Changes to a minibinder against a Bacteroidota thiol-disulfide isomerase

The target, a thiol-disulfide isomerase from Bacteroidota: MKLLFIALFGLFATSLNWMGDFSQAQELAKANHKQILINFSGSDWCGPCIRLRKEILESENFEGYASNNLLLVRADFPRQQKNQLSKAQVKLNEALAERYNKEGKFPYTVLVDENGKVLKAWDGFPDESPEAFVAEIDRLKK

The starting minibinder, 76 residues long: SFDNPEEFLRNVPRYFRRRLRREYRRARGGDERPFRQMARRYVRQQLKRNGYDPRRPATRRRERRLTRALVRLVKQ

Computed backbone of the complex, before any changes:
Amino acid sequence: MKLLFIALFGLFATSLNWMGDFSQAQELAKANHKQILINFSGSDWCGPCIRLRKEILESENFEGYASNNLLLVRADFPRQQKNQLSKAQVKLNEALAERYNKEGKFPYTVLVDENGKVLKAWDGFPDESPEAFVAEIDRLKK
Amino acid sequence: SFDNPEEFLRNVPRYFRRRLRREYRRARGGDERPFRQMARRYVRQQLKRNGYDPRRPATRRRERRLTRALVRLVKQ
Repeated sequence: MKLLFIALFGLFATSLNWMGDFSQAQELAKANHKQILINFSGSDWCGPCIRLRKEILESENFEGYASNNLLLVRADFPRQQKNQLSKAQVKLNEALAERYNKEGKFPYTVLVDENGKVLKAWDGFPDESPEAFVAEIDRLKK
Repeated sequence: SFDNPEEFLRNVPRYFRRRLRREYRRARGGDERPFRQMARRYVRQQLKRNGYDPRRPATRRRERRLTRALVRLVKQ
């Protein structure tokens, strides 16, 4: 896989697994003593959401840290018909938003512990470098 | 986009429209302020996140127009 990343123009983020199921992520977080980062996004209509993904979540700093230290959950709410998720995934995303994004904020990013307790929330683009964003998350680990 | 209420309304996630409708139903026959404030906060944050300065009169006018459109959509 990684041997082909150049030929695919970095299309594969194979080191990161953005999960769609928070309950599964929570099971893994408990088993491995990790925190969970939840990202609420509008991938095809929310400009600041796209910016957050490209500039921070796909940065080398974040990917390097997250691969060993976080469980990652994305709840996406696309607009375009060609981007619609399965009915099951939509149901999971909506339930997670009812729990952690009651005000409909986009982008919205929430760090929770293995029991689902909120440690920190970022409303909108965090206005931090990728390095600073990672450092903030790492400090909350302790 | 923010001058076009129809486009704005298409971008409101379904789960949030459902939350607004629940607030509206809870308020029926009574105090609608919680429902209207939730709609207004949503519009305000969307404008702010897309670069509109909340102190400008034009932004406040957009907020009022879009909030009215969202309220009307939910009451249908």

The site consisted of one target helix, bearing Glu94, Ala97 and Glu98, the loop from Asn101 to Phe106 that follows it, and several flanking residues. The binder's second helix set Tyr15 and Phe16 against this surface and met the two glutamates with arginines. Its first helix reached the target's Trp45 and Arg79, while its third ran along the loop to Asp123, on a strand, and the adjacent Gly124. All structures and binding effects described here were computed, and none was measured.

The first candidate carried F16L, and its predicted recognition of the target was far poorer than that of the starting design. Phe16, in the binder's second helix, had rested against Glu103 and Gly104 of the target loop. With leucine there, the binder could not be placed reliably. A flat ring may have covered the exposed backbone around the glycine better than leucine could in this setting, although that was only an inference. The starting sequence remained the working design.

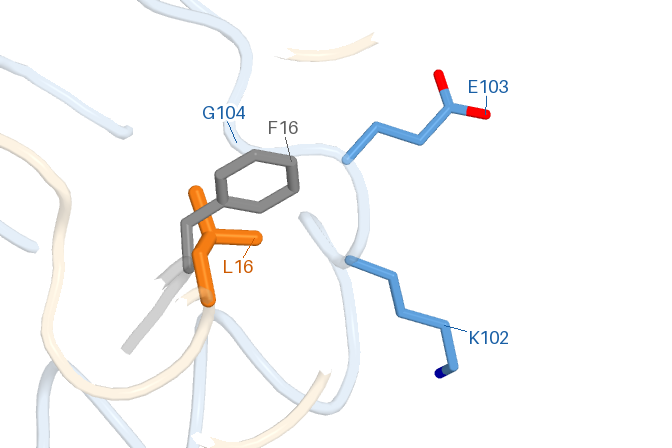
F16L beside target Lys102, Glu103 and Gly104, with the old side chain in gray, the new one in orange and target residues in blue. These views use one predicted model apiece and draw its polar contacts as dashes; some don't hold up in repeat predictions, and the text doesn't count them.

Swapped into the working design, the R19T change did not appreciably alter predicted binding. Arg19, also in the second helix, had formed a salt bridge with target Glu98 and a hydrogen bond to the backbone of Lys102, whereas threonine only grazed Lys102. Binder Arg22 also lost its bridge to Glu98, but Arg18 gained one, suggesting that neighboring arginines could cover for each other. The change was not kept.

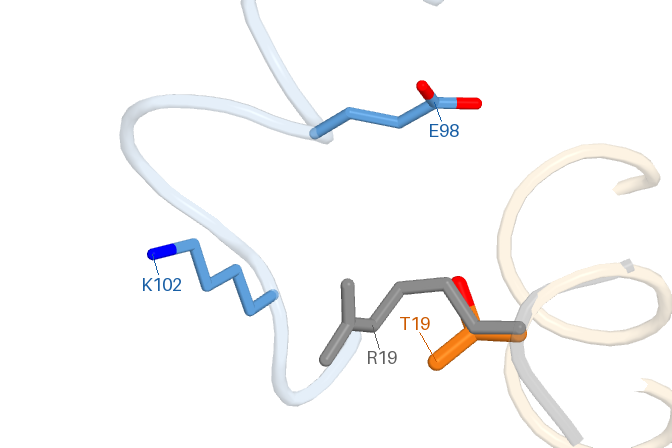
R19T with target Glu98 and Lys102.

Together, N11G and Q45R were predicted to leave the binder holding the target about as tightly. In the first helix, glycine gave up Asn11's packing against target Trp45 and its hydrogen bond to Arg79. In the third, Arg45 bonded to the backbone of target Glu103 instead of Gly104 and paired with Asp123, but brought its positive charge near Lys105. Gains and losses may have cancelled, and neither change went forward.

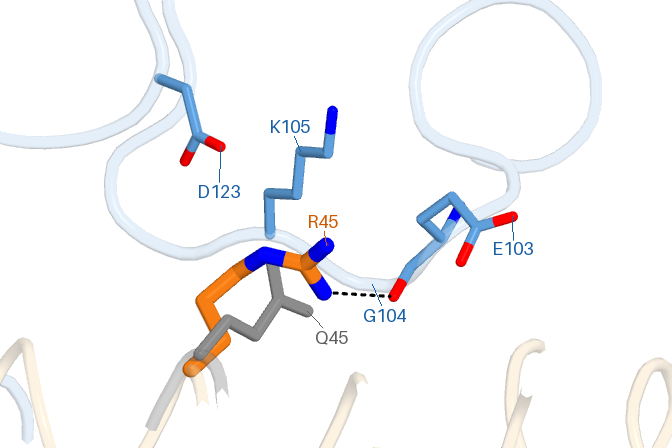
Q45R among target Glu103, Gly104, Lys105 and Asp123.

Edited by Q45S, the binder was expected to bind the target more strongly. Gln45 had hydrogen-bonded to the backbone of target Gly104 and leaned on Lys105, while the shorter serine scarcely reached Lys105. Those losses did not explain a gain, though a small side chain might have let the third helix settle more easily against the loop. This candidate became the working design.

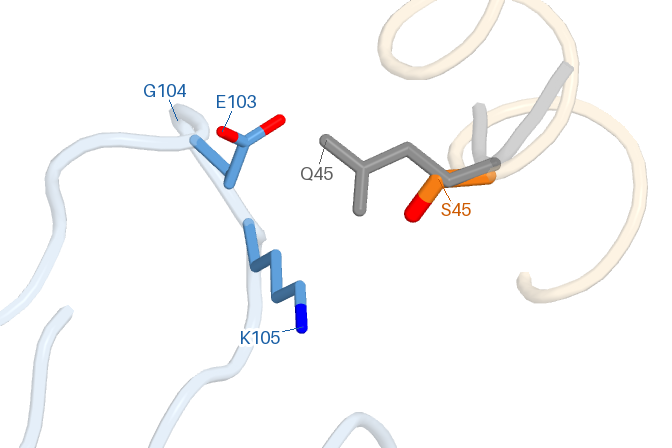
Q45S next to target Glu103, Gly104 and Lys105.

In the Y15T variant, modelled recognition was far poorer than in the working design. The ring of Tyr15, in the second helix, had lain among target Phe77, Glu94, Ala97 and Phe106, with hydrogen bonds to both the backbone and side chain of Asn101. Tyrosine suits such a pocket because it buries a broad surface and carries a polar tip. Threonine was presumably too short to do either job, and no dependable binding arrangement emerged. Tyr15 stayed.

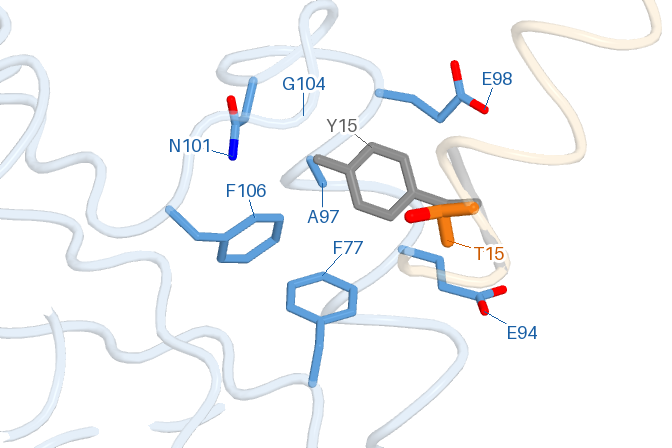
Y15T laid onto the earlier design's pose, with target Phe77, Glu94, Ala97, Asn101 and Phe106.

Introducing R14L sharply impaired computed binding. Arg14, at the start of the second helix, had paired with target Glu94 in the starting design but only brushed it in the working design. Leucine made no lasting contact, and packing was lost between binder Arg10 and target Arg79 and between binder Arg19 and target Glu98. A positive charge beside the acidic target helix may have mattered more than the light contact implied, and the arginine was retained.

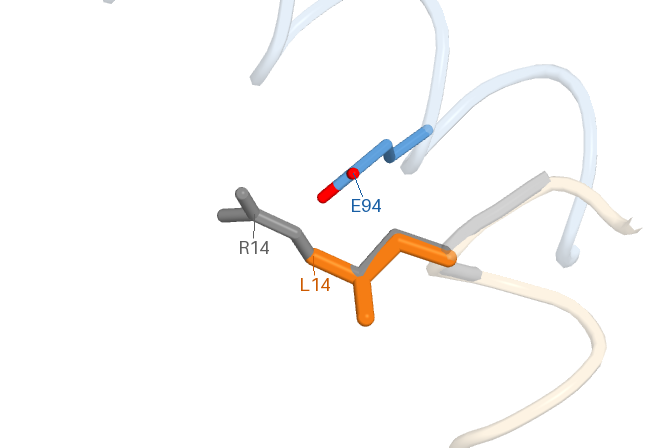
R14L opposite target Glu94.

N11R, by prediction, left the binder gripping the target much less tightly. Both asparagine and arginine lay against target Trp45 from the first helix, so the local contact explained little. Elsewhere, binder Arg10 and Arg49 lost their packing against target Arg79 and Lys105, respectively. A longer, positively charged side chain near Arg79 could have nudged the whole binder out of position. The candidate was dropped.

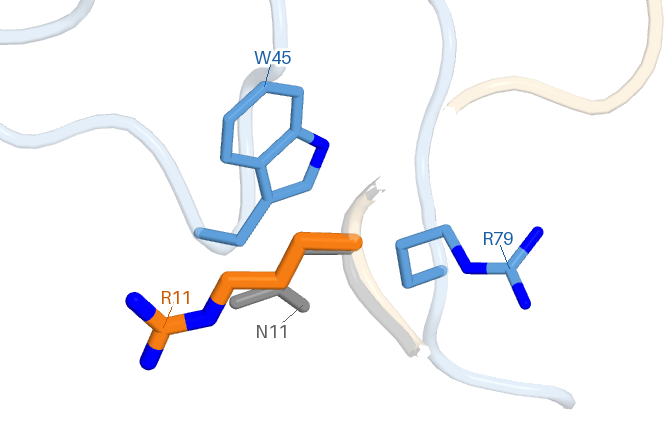
N11R near target Trp45 and Arg79.

With R22L and Y42P together, the binder was expected to bind far less strongly. Arg22 in the second helix had formed a salt bridge with target Glu98, and Tyr42 in the third had covered Gly104. The variant found no convincing position on the target. Leucine cannot form that bridge, and proline both removes the aromatic ring and tends to break a helix, so either change could have been responsible. Both were discarded.

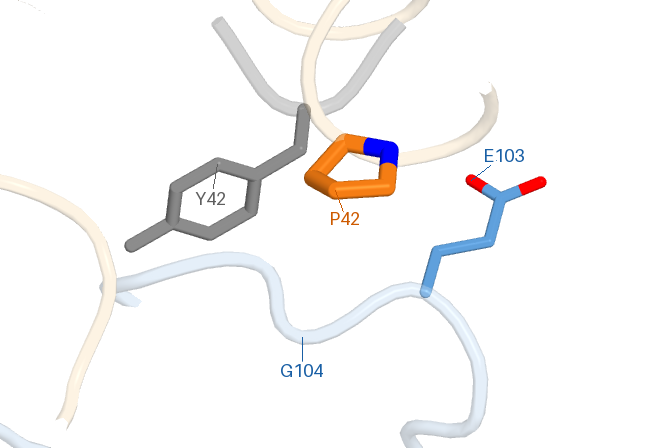
Y42P with target Glu103 and Gly104.

For the R18P candidate, predicted recognition fell far below that of the working design. Arg18 had made a salt bridge with target Glu94, and the variant gave no trustworthy complex. Because proline lacks the amide hydrogen that a helix needs, it may also have distorted the second helix just one turn from Tyr15. The working design stood.

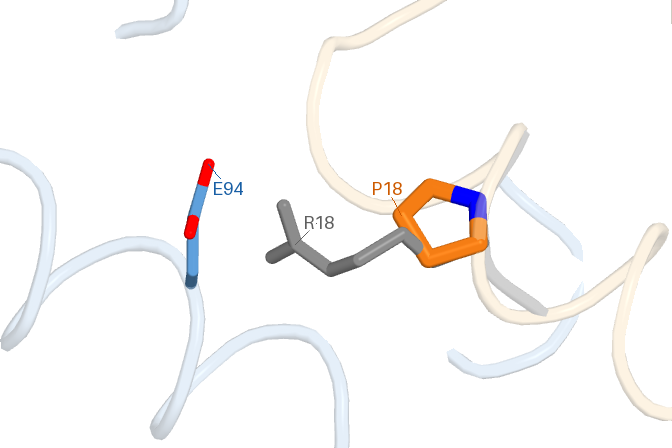
R18P superimposed on the earlier design's pose, beside target Glu94.

Swapped in together, F16V and R49N greatly boosted predicted binding. Phe16 had spread across target Lys102, Glu103 and Gly104, whereas valine only skimmed Gly104. In the third helix, Arg49 had bridged to target Asp123 while sitting close to the like charge of Lys105. Asn49 avoided that repulsion, stayed against Gly124, and hydrogen-bonded to both Asp123 and the backbone of Phe106. Binder Arg14 also regained its bridge to target Glu94, although Arg10 and Tyr15 no longer packed against target Arg79 and Phe106, respectively.

A short, neutral amide linking loop and strand was an appealing explanation, but neither change was tried alone, so the credit belonged to the pair. Despite the earlier leucine result, position 16 evidently did not need a ring in every setting. Both changes joined Q45S in the working design.

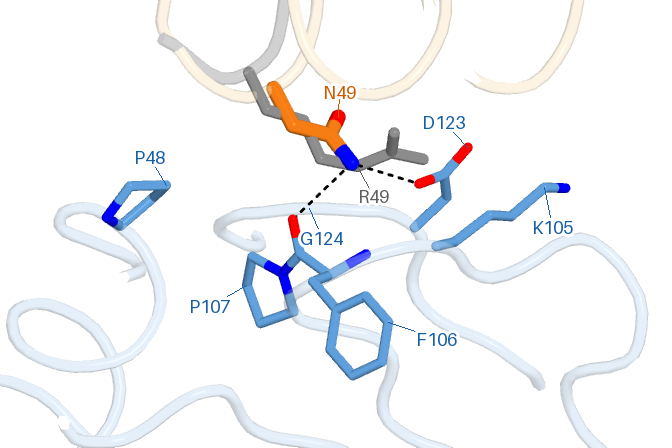
R49N among target Lys105, Phe106, Asp123 and Gly124.

P13L with N50L left the binder attached much less tightly, according to the prediction. Pro13, in the loop before the second helix, had nestled against target Phe77 and Phe106, and Asn50 in the third helix had rested on target Pro48. No reliable placement was found for the variant. Proline fits well against aromatic rings and may also have stiffened the turn leading to Tyr15, but its loss could not be separated from that of Asn50. Neither change was kept.

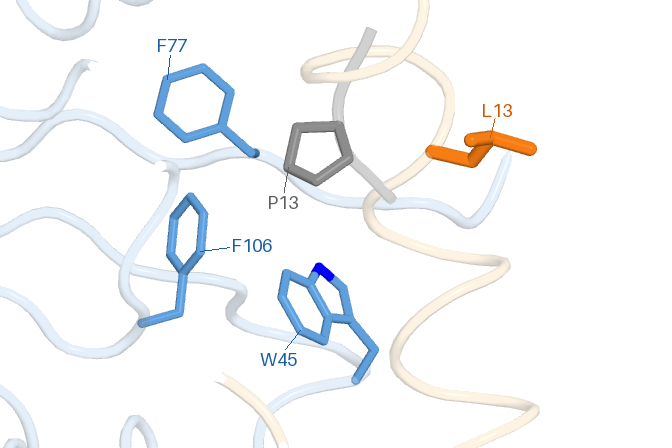
P13L laid onto the earlier design's pose, with target Trp45, Phe77 and Phe106.

Changed by E7Y and R10Q, the binder was expected to bind about as strongly as before. In the first helix, Glu7 had made only glancing contact with target Arg79, and Arg10 had held a like charge close to it. Tyrosine and glutamine each merely brushed that arginine. Removing the apparent repulsion brought no net benefit in this pair, perhaps because the edge was exposed to solvent, and the pair was set aside.

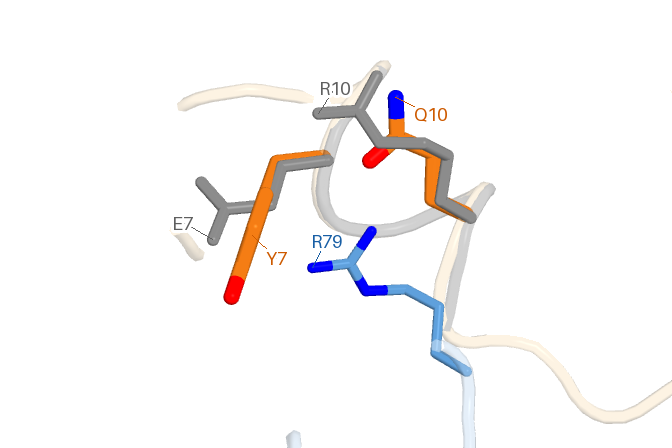
R10Q and E7Y around target Arg79.

In the N49Y variant, computed recognition was far poorer than in the working design. Asn49 had joined target Asp123 and the Phe106 backbone through hydrogen bonds while lying against Gly124, and with tyrosine the binder had no well-defined position. The space had accommodated a flexible arginine, but a rigid ring probably could neither fit nor reproduce the amide's bonds. Asn49 was retained.

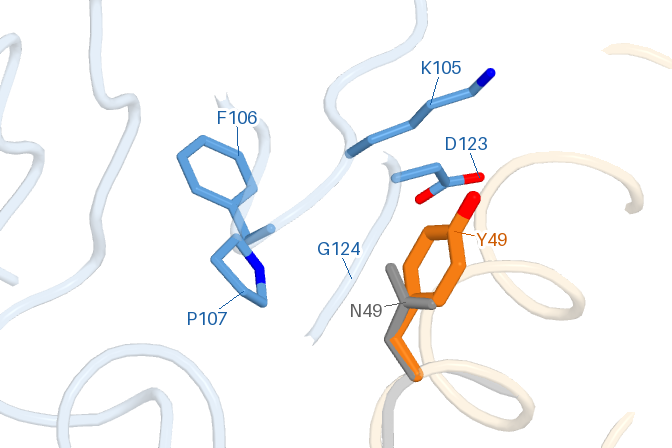
N49Y overlaid on the earlier design's pose, with target Lys105, Phe106, Pro107, Asp123 and Gly124.

Placed in the working design, N50Y impaired predicted binding. The tyrosine preserved the third helix's contact with target Pro48 and added a hydrogen bond to the backbone of Trp45. Binder Tyr15 also recovered its packing against target Phe106, and binder Lys48 paired with Asp123. These added contacts did not account for the decline, and the change was not adopted.

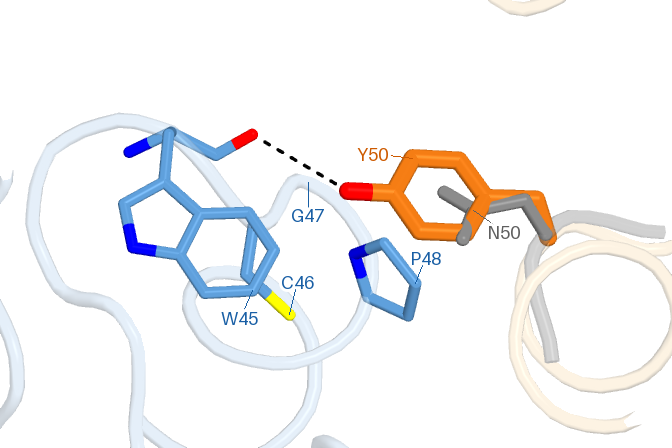
N50Y alongside target Trp45, Cys46, Gly47 and Pro48.

E7L was predicted to leave the binder holding the target about as tightly. Glu7, in the first helix, had only just reached target Arg79, and leucine made no consistent contact with the target. As with the earlier tyrosine, losing the negative charge seemed to cost little, which suggested that this position lay at the fringe of the interface. The working design kept its glutamate.

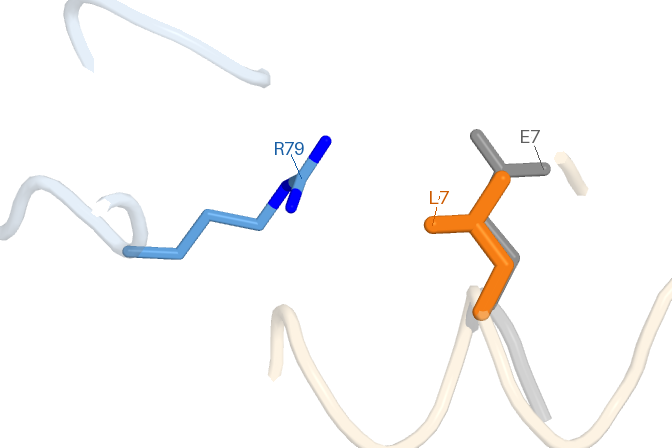
E7L near target Arg79.

Edited by N11S and R19P, the binder was expected to bind far less strongly. Asn11 had lain against target Trp45 and hydrogen-bonded to Arg79, while Arg19 had bonded to the backbone of target Lys102. The variant could not be positioned with any confidence. Since threonine had been tolerated at position 19 earlier, disruption of the second helix by proline seemed likelier than a need for arginine, though the serine may have contributed. Both were left behind.

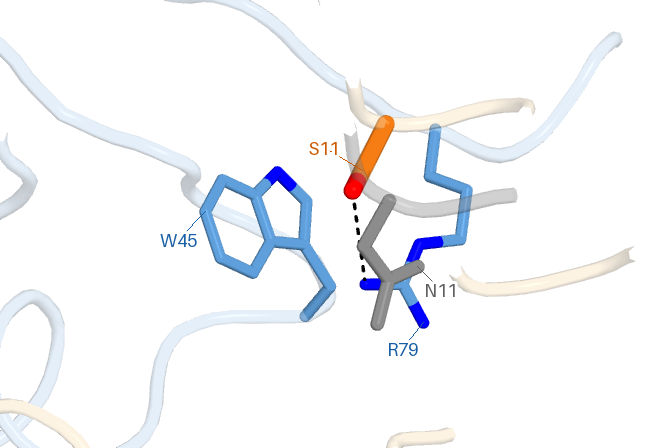
N11S with target Trp45 and Arg79.

In the Q46E variant, predicted recognition was poorer than in the working design. Glutamine and glutamate at this third-helix position both lightly touched target Trp45, Gly104, Lys105 and Phe106. However, binder Asn49 lost its hydrogen bond to the Phe106 backbone and Pro13 came away from target Phe77, while Arg10 gained a backbone hydrogen bond to target Arg79. A charge in this partly enclosed spot may have unsettled its neighbors. Gln46 stayed.

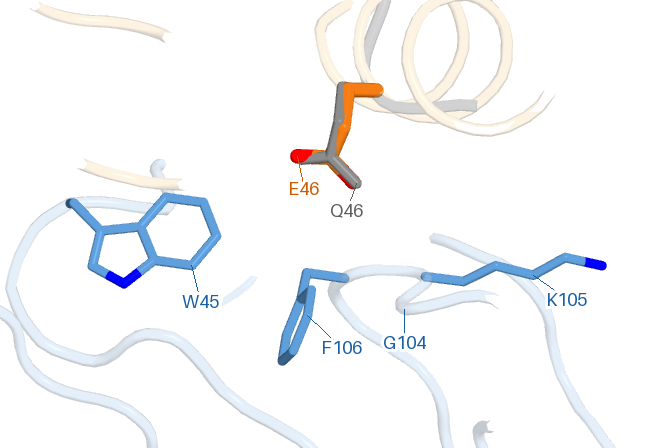
Q46E among target Trp45, Gly104, Lys105 and Phe106.

The best design overall carried F16V, Q45S and R49N. It was predicted to bind far better than the starting minibinder, and its interface was modelled with confidence.

Its sequence: SFDNPEEFLRNVPRYVRRRLRREYRRARGGDERPFRQMARRYVRSQLKNNGYDPRRPATRRRERRLTRALVRLVKQ

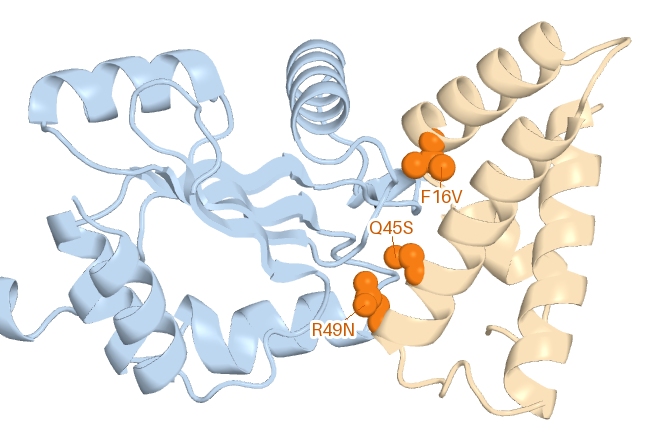
The whole final complex, with the target in pale blue, the binder in pale orange and the side chains changed by F16V, Q45S and R49N as orange spheres.

Against this target, the predictions favored a tyrosine at binder position 15, lying among target Phe77, Glu94 and Ala97 and hydrogen-bonding to Asn101. Around it they favored positive charge facing target Glu94 and Glu98, supplied by binder Arg14, Arg18 and Arg22, with the clearest evidence at position 14. In the third helix they preferred neutral, polar side chains: a small serine at 45, glutamine at 46, and asparagines at 49 and 50. Asn49 linked target Asp123 to the Phe106 backbone, though its gain was seen only alongside valine at 16. Binder Pro13 and Tyr42 also lined the interface, but neither was changed alone, while positions 7 and 10 appeared forgiving.

The predictions argued against proline within the contacting helices, aromatic rings at 49 or 50, a negative charge at 46, arginine at 11, and leucine at 14 or, in the starting design, at 16.